The target is a rhodanese-like domain-containing protein from Clostridium.

Target sequence: MLSLKNLELNEVCELIKSEKDLFILDVRTKEEFEESHIKGAYSLPLAKLAISDDDIIEYEDKPVLVYCEKGFRSVQASEILENNGFSDLYHLEGGFSKFKNYRNSSELIEK

Starting minibinder sequence: DEEEETEEEKEELIKFLKKIAKIEGYSELYELAEIVEKNKLTSRKIDLFYKIAIAIIKDYEEDKLN

All structures and outcomes here are computed, with each verdict resting on how a modelled interface scores and none on a laboratory measurement.

## Trial 1: Positions 32, 41, 49 and 62

The substitutions L32V, L41H, F49M and E62G together leave predicted binding essentially unchanged. V32 still meets target A47, and H41, like the leucine, only grazes target I51. F49 lay against target A50 and I51, whereas M49 brushes A47 and A50. G62 gives up target K70 and retains only a faint contact with F72. The interface appears to absorb these losses, and the starting design remains the current lead.

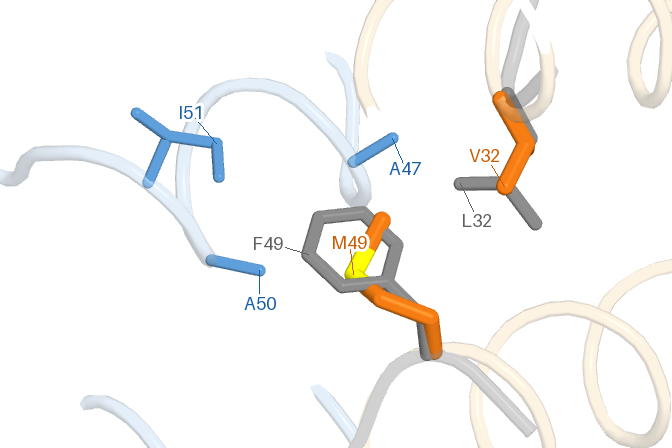
F49M and L32V beside target A47, A50 and I51, with old side chains gray, new ones orange and target residues blue. Only one of the repeated predictions is pictured each time, with dashes for its possible hydrogen bonds; the description keeps to bonds found in a majority of the models.

## Trial 2: Position 28

E28D is predicted to bind worse and is not kept. The shorter acid in helix 2 preserves both the contact with target T29 and the salt bridge to target R73. Two like-charge approaches even disappear, between binder position 28 and target E32, and between binder E31 and target E31. The contacts therefore do not explain the decline.

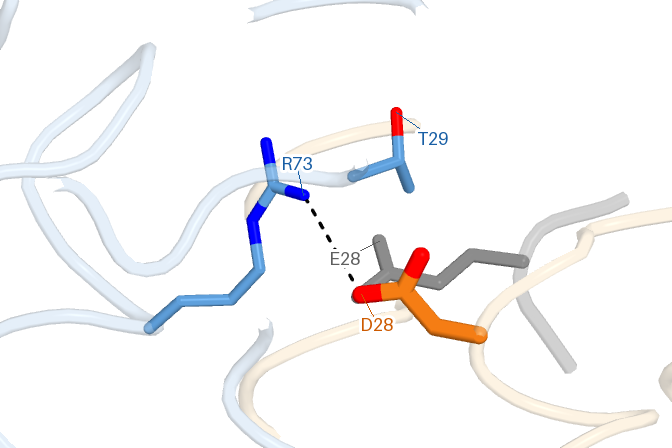
E28D with target T29 and R73.

## Trial 3: Position 58

K58I is level with the current lead by the score and is not adopted. Both residues rest against target F72 from helix 3. Lysine's methylene groups and isoleucine's branched hydrocarbon probably serve this ring equally well, with little role for the charge.

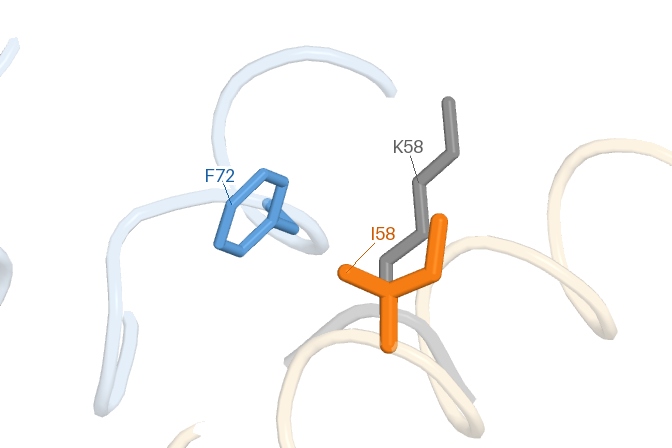
K58I next to target F72.

## Trial 4: Positions 31, 45, 55 and 56

Combining E31N, K45E, A55F and I56V is expected to reduce affinity sharply, and the variant is discarded. It cannot be placed reliably on the target, so its contacts are unknown. In the current lead, E31 lies near the target's own E31, K45 hydrogen-bonds to the backbone of target A50, and A55 and I56 sit against target R73. A phenyl ring might crowd position 55, and glutamate cannot replace lysine as a hydrogen-bond donor, but neither explanation is tested separately.

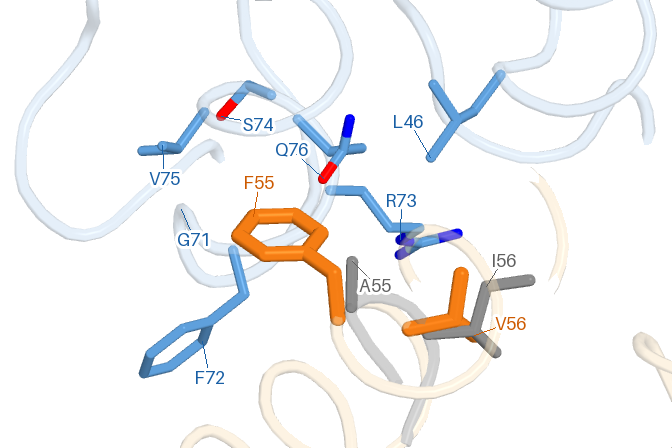
A55F and I56V, overlaid on the earlier pose, near target L46 and G71 through Q76.

## Trial 5: Positions 39, 45, 59 and 62

The variant carrying N39L, K45F, D59E and E62L is inferior by the score and is set aside. L39 keeps the contact with target I51, and L62 those with target K70 and F72. E59 retains the salt bridge to target R73 and the backbone hydrogen bonds to K70, F72 and R73, adding G71. However, F45 cannot donate lysine's hydrogen bond to the target A50 backbone, and binder I35 loses target K48. These losses may outweigh the added bond.

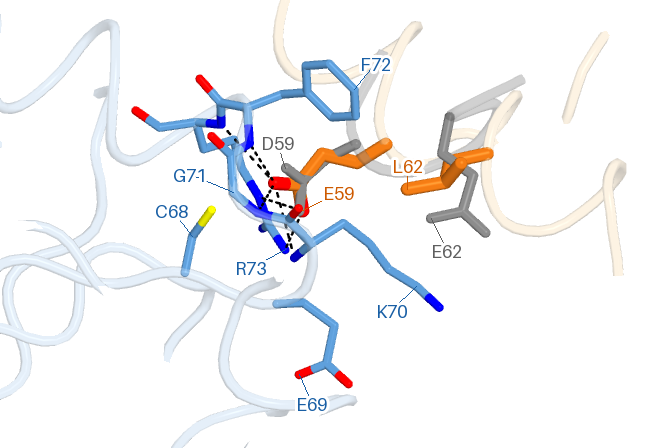
D59E and E62L along the target stretch from C68 to R73.

## Trial 6: Positions 28, 48, 59 and 62

With E28D, L48S, D59N and E62W, the design is predicted to bind far worse, so the current lead stands. Neutral N59 keeps only a hydrogen bond to target R73, losing the backbone bonds and the salt bridge, and position 28 also loses its bridge to R73. S48 no longer reaches target I80, and W62 leaves target K70 and F72, although binder A55 gains F72. A carboxylate at 59 suits backbone NH groups beside an arginine, so its removal is a plausible cause, though E28D is already unfavorable alone.

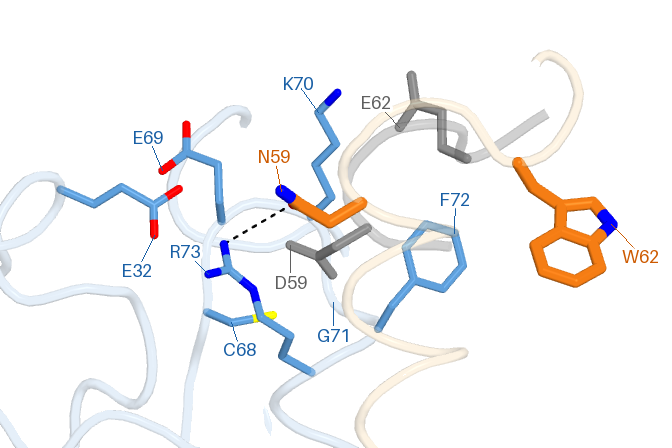
D59N and E62W with target E32 and C68 through R73.

## Trial 7: Position 41

L41I makes no appreciable difference to the score and is not retained. Either isomer in this binder loop only skims target I51, presumably too lightly for its branching to matter.

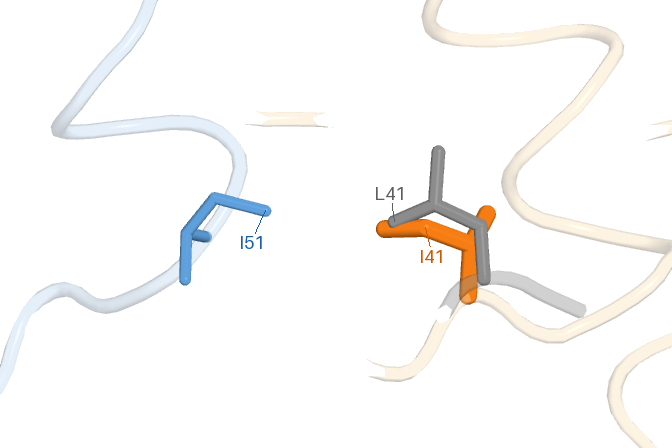
L41I beside target I51.

## Trial 8: Position 62

On its own, E62L is predicted to bind about as well as the current lead, which stays in place. Glutamate lay against target K70 and F72, while leucine just brushes F72. These contacts seem dispensable, which suggests that the decline in trial 5 involved the other substitutions.

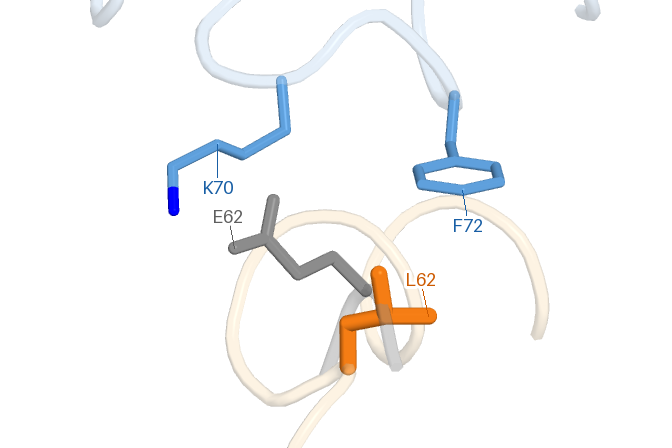
E62L with target K70 and F72.

## Trial 9: Position 36

V36A is superior by the score, and this variant becomes the current lead. Neither residue at this helix 2 position makes a persistent contact with the target, so the interface offers no direct explanation. Alanine favors helices more than valine does, and an effect through the binder's own fold is possible.

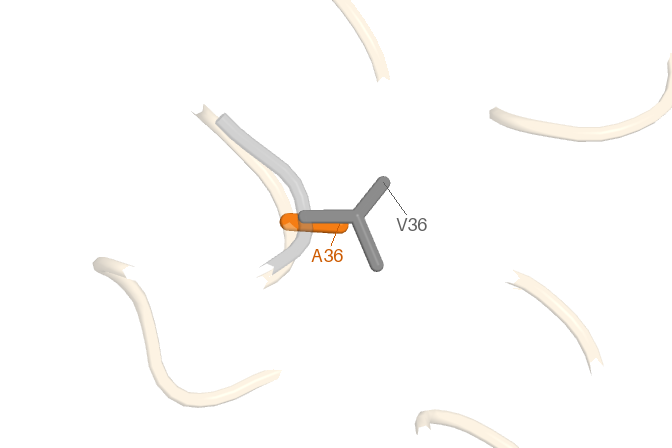
V36A, with no target residue close enough to draw.

## Trial 10: Positions 8, 51, 62 and 66

Expected affinity holds steady with E8K, K51E, E62Y and N66Q, and none is carried forward. Position 8 stays clear of the target, and position 51 grazes target Q76 with either charge. Y62 preserves the contacts with target K70 and F72, while Q66 drops a marginal one with K70. Binder A55 also loses target R73 and binder D63 loses its packing against K70, at no evident net cost.

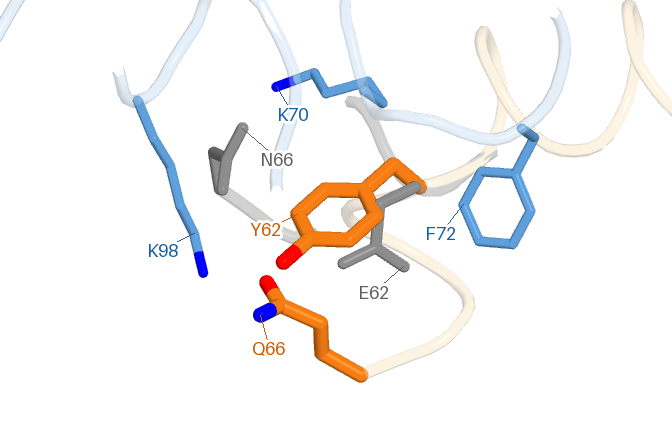
E62Y and N66Q near target K70, F72 and K98.

## Trial 11: Positions 31, 32, 63 and 66

E31R, L32E, D63G and N66K yield a design that is far inferior by the score and is dropped. No dependable binding arrangement emerges. In the current lead, E31 lightly contacts target T29, P45, A47 and K48, L32 covers target A47, D63 forms a salt bridge with target K70, and N66 grazes that lysine. Putting an acid against A47 and positive charges near two lysines could all hurt, but the contributions cannot be separated.

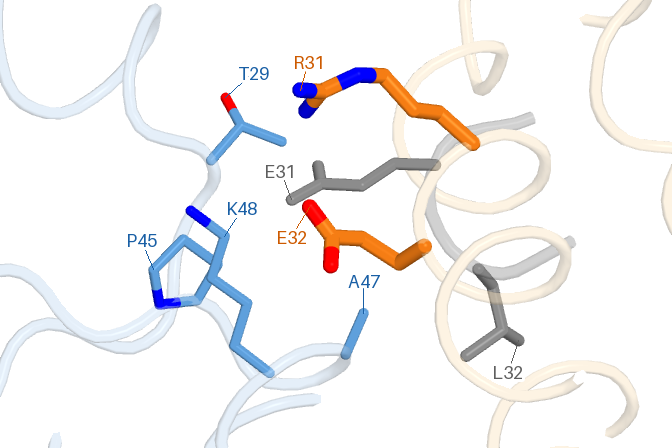
L32E and E31R, overlaid on the earlier pose, with target T29, P45, A47 and K48.

## Trial 12: Position 49

F49A is expected to reduce affinity greatly and is not kept. The phenyl ring in helix 3 covers target A50 and I51, which alanine fails to reach. Binder L41 now contacts I51, and the backbone hydrogen bond from binder K45 moves from A50 to I51, without making up the loss. Since methionine was tolerated in trial 1, this patch probably needs nonpolar bulk more than aromaticity.

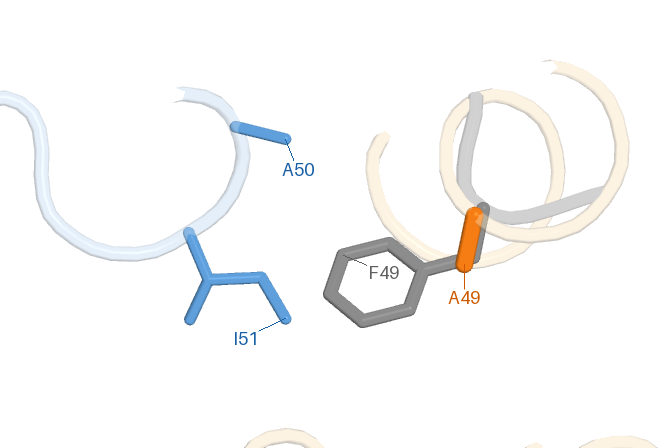
F49A opposite target A50 and I51.

## Trial 13: Position 63

D63M is predicted to bind better and joins V36A in the current lead. Aspartate, late in helix 3, formed a salt bridge with target K70. Methionine gives up that pairing but lies against both E69 and K70 of the target loop. Its flexible, uncharged chain may gain more from their hydrocarbon portions than the salt bridge provided, while avoiding an acid near E69.

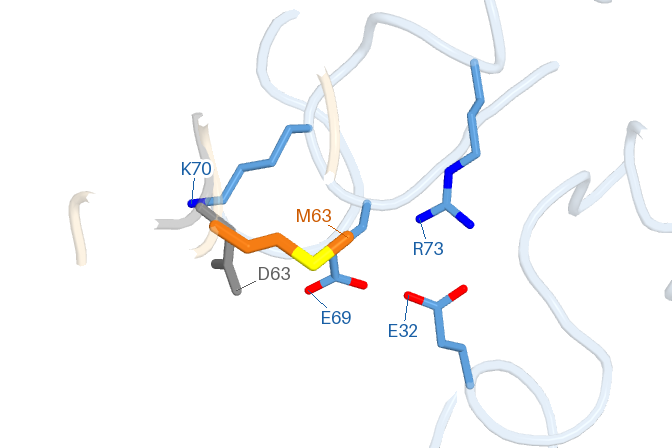
D63M among target E32, E69, K70 and R73.

## Trial 14: Positions 28, 49, 62 and 63

The set E28K, F49D, E62D and M63A is predicted to bind much worse and is not taken further. The modelled complex is too uncertain to assign contacts. The substitutions remove the acid paired with target R73, put a charge where F49 covered target A50 and I51, and shorten two side chains along target E69, K70 and F72. Given trial 12, losing F49 might suffice, although it is not isolated here.

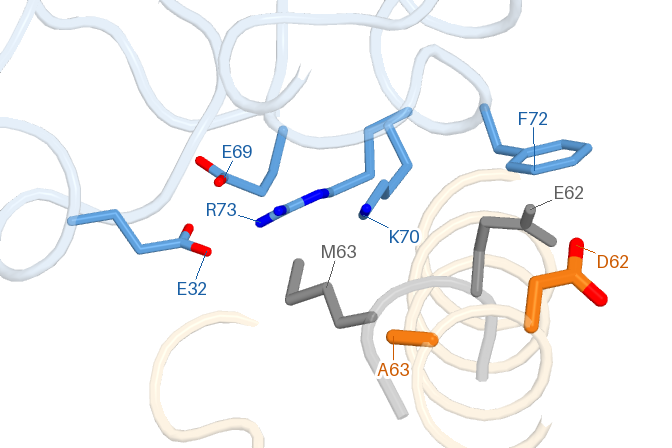
M63A and E62D, overlaid on the earlier pose, near target E32, E69, K70, F72 and R73.

## Trial 15: Positions 8, 35, 52 and 62

Together, E8M, I35Y, I52S and E62Q are expected to enhance affinity, and all four enter the current lead. Position 8 remains off the interface. Y35 keeps target I51 but releases A47 and K48, S52 keeps target L46 but releases A50, and Q62 maintains target K70 and F72.

The new contacts come from the unchanged binder E28. It leaves target T29, its salt bridge with R73 and the nearby negative charge of E32, and instead hydrogen-bonds to the backbone of target L46 and A47 while resting against A47. This rearrangement may underlie the gain, but no single substitution can be credited.

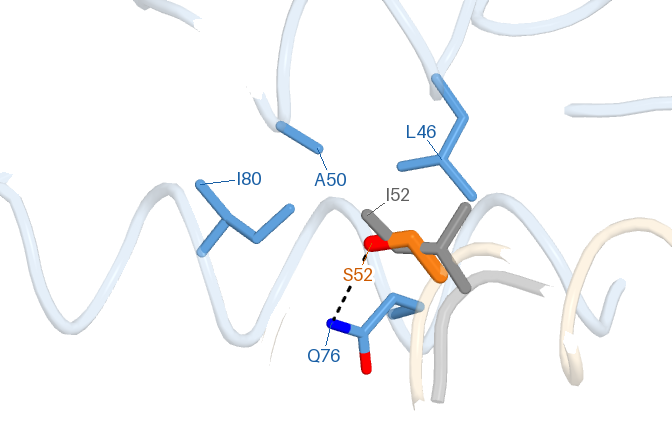
I52S with target L46, A50, Q76 and I80.

## Trial 16: Position 49 in the new background

Applied to this lead, F49A is inferior by the score and is not adopted, though the penalty is smaller than in trial 12. Alanine loses target A50 and only skims I51. Binder E28 also abandons the target L46 and A47 backbone and returns to T29, E32 and R73, suggesting that the ring helps hold the wider interface in position.

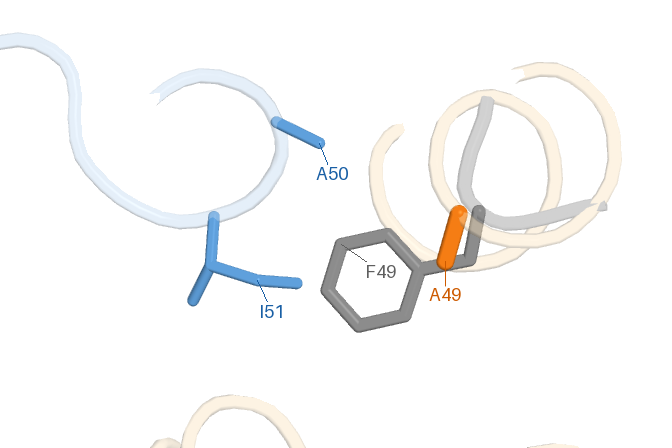
F49A in the later background, with target A50 and I51.

## Trial 17: Position 63

M63R is expected to reduce affinity, so methionine stays. Arginine keeps the contacts with target E69 and K70 and adds a salt bridge to target E32, but brings its positive charge close to target R73. Binder E28 and D59 also lose their hydrogen bonds to the backbone of target L46 and E69, respectively. With both charges present nearby, a neutral side chain seems the better fit.

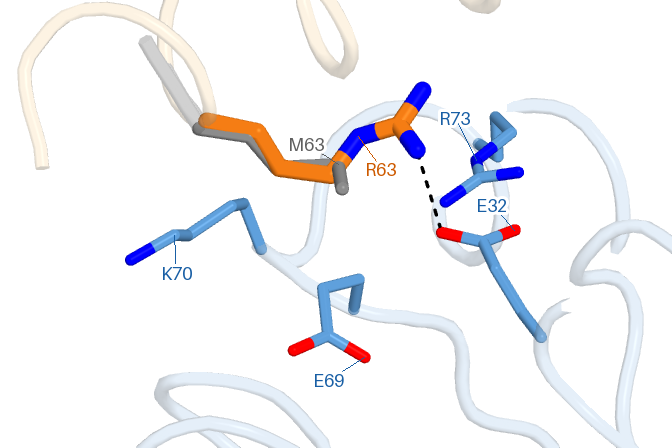
M63R among target E32, E69, K70 and R73.

## Trial 18: Position 44

Predicted binding is indifferent to R44K, and the current lead is retained. The exchange conserves positive charge at a helix 3 position where neither residue consistently meets the target.

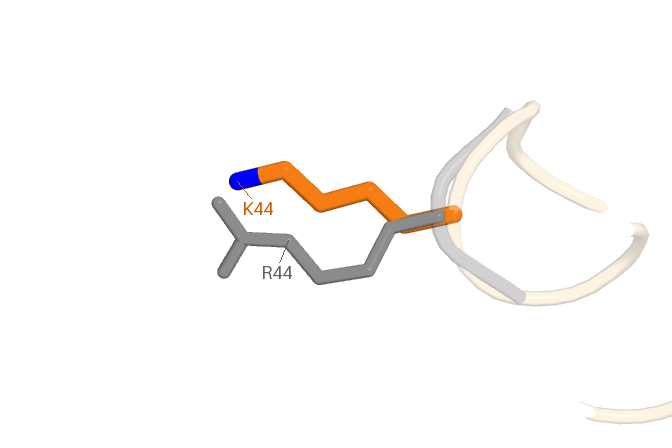
R44K, with no target residue within drawing range.

## Trial 19: Position 48

L48Q scores on a par with the current lead and is not carried forward. Leucine lies against target A50 and I80. Glutamine keeps I80 and trades the nonpolar A50 contact for a hydrogen bond to its backbone, apparently an even exchange.

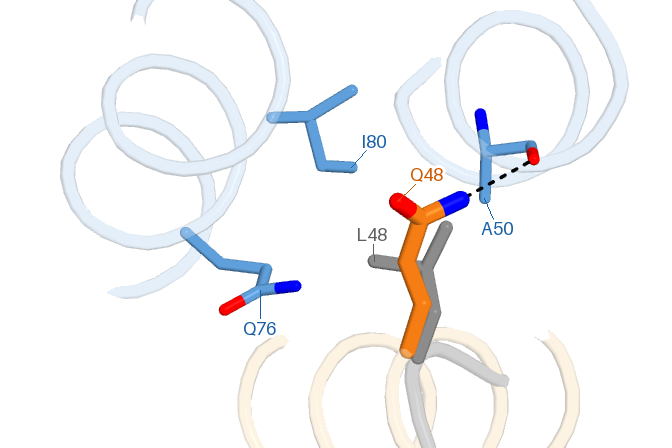
L48Q near target A50, Q76 and I80.

## The resulting design and the target's preferences

The best design is the lead from trial 15, carrying E8M, I35Y, V36A, I52S, E62Q and D63M. It has a confidently modelled interface and is predicted to bind far better than the start.

Final sequence: DEEEETEMEKEELIKFLKKIAKIEGYSELYELAEYAEKNKLTSRKIDLFYKSAIAIIKDYEQMKLN

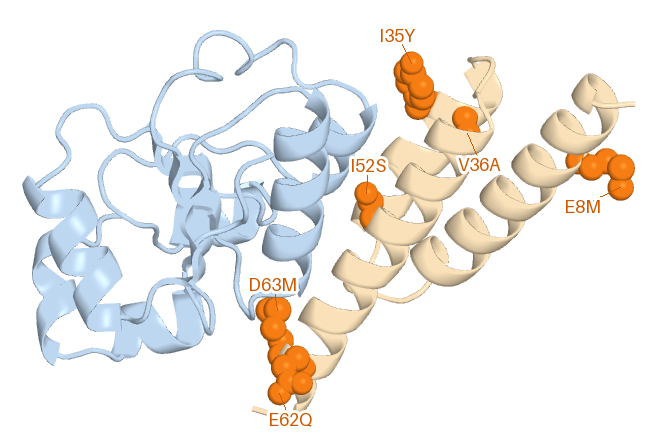
The final complex, with the target pale blue, the binder pale orange and side chains that differ from the start as orange spheres.

The predictions favor a binder that engages two regions of the target. At target L46, A47, A50 and I51, they favor a bulky nonpolar residue at binder position 49, supported by L32 and Y35. Glutamate at 28 and lysine at 45 supply hydrogen bonds to the target backbone, while leucine or glutamine at 48 reaches target I80.

Along target E69 to R73, the modelled anchor is binder D59, whose carboxylate accepts backbone hydrogen bonds and pairs with R73, although it is never varied alone. Beside it, uncharged methionine at 63 is preferred to aspartate or arginine. Binder positions 41, 44, 58 and 62 tolerate some variation, and alanine at 36 is favored without any direct contact.

The clearest predicted liabilities are alanine at 49, aspartate at 28 and arginine at 63. Neutralizing D59, replacing K45, enlarging A55 and charging L32 also warrant caution, though that evidence comes only from combined substitutions.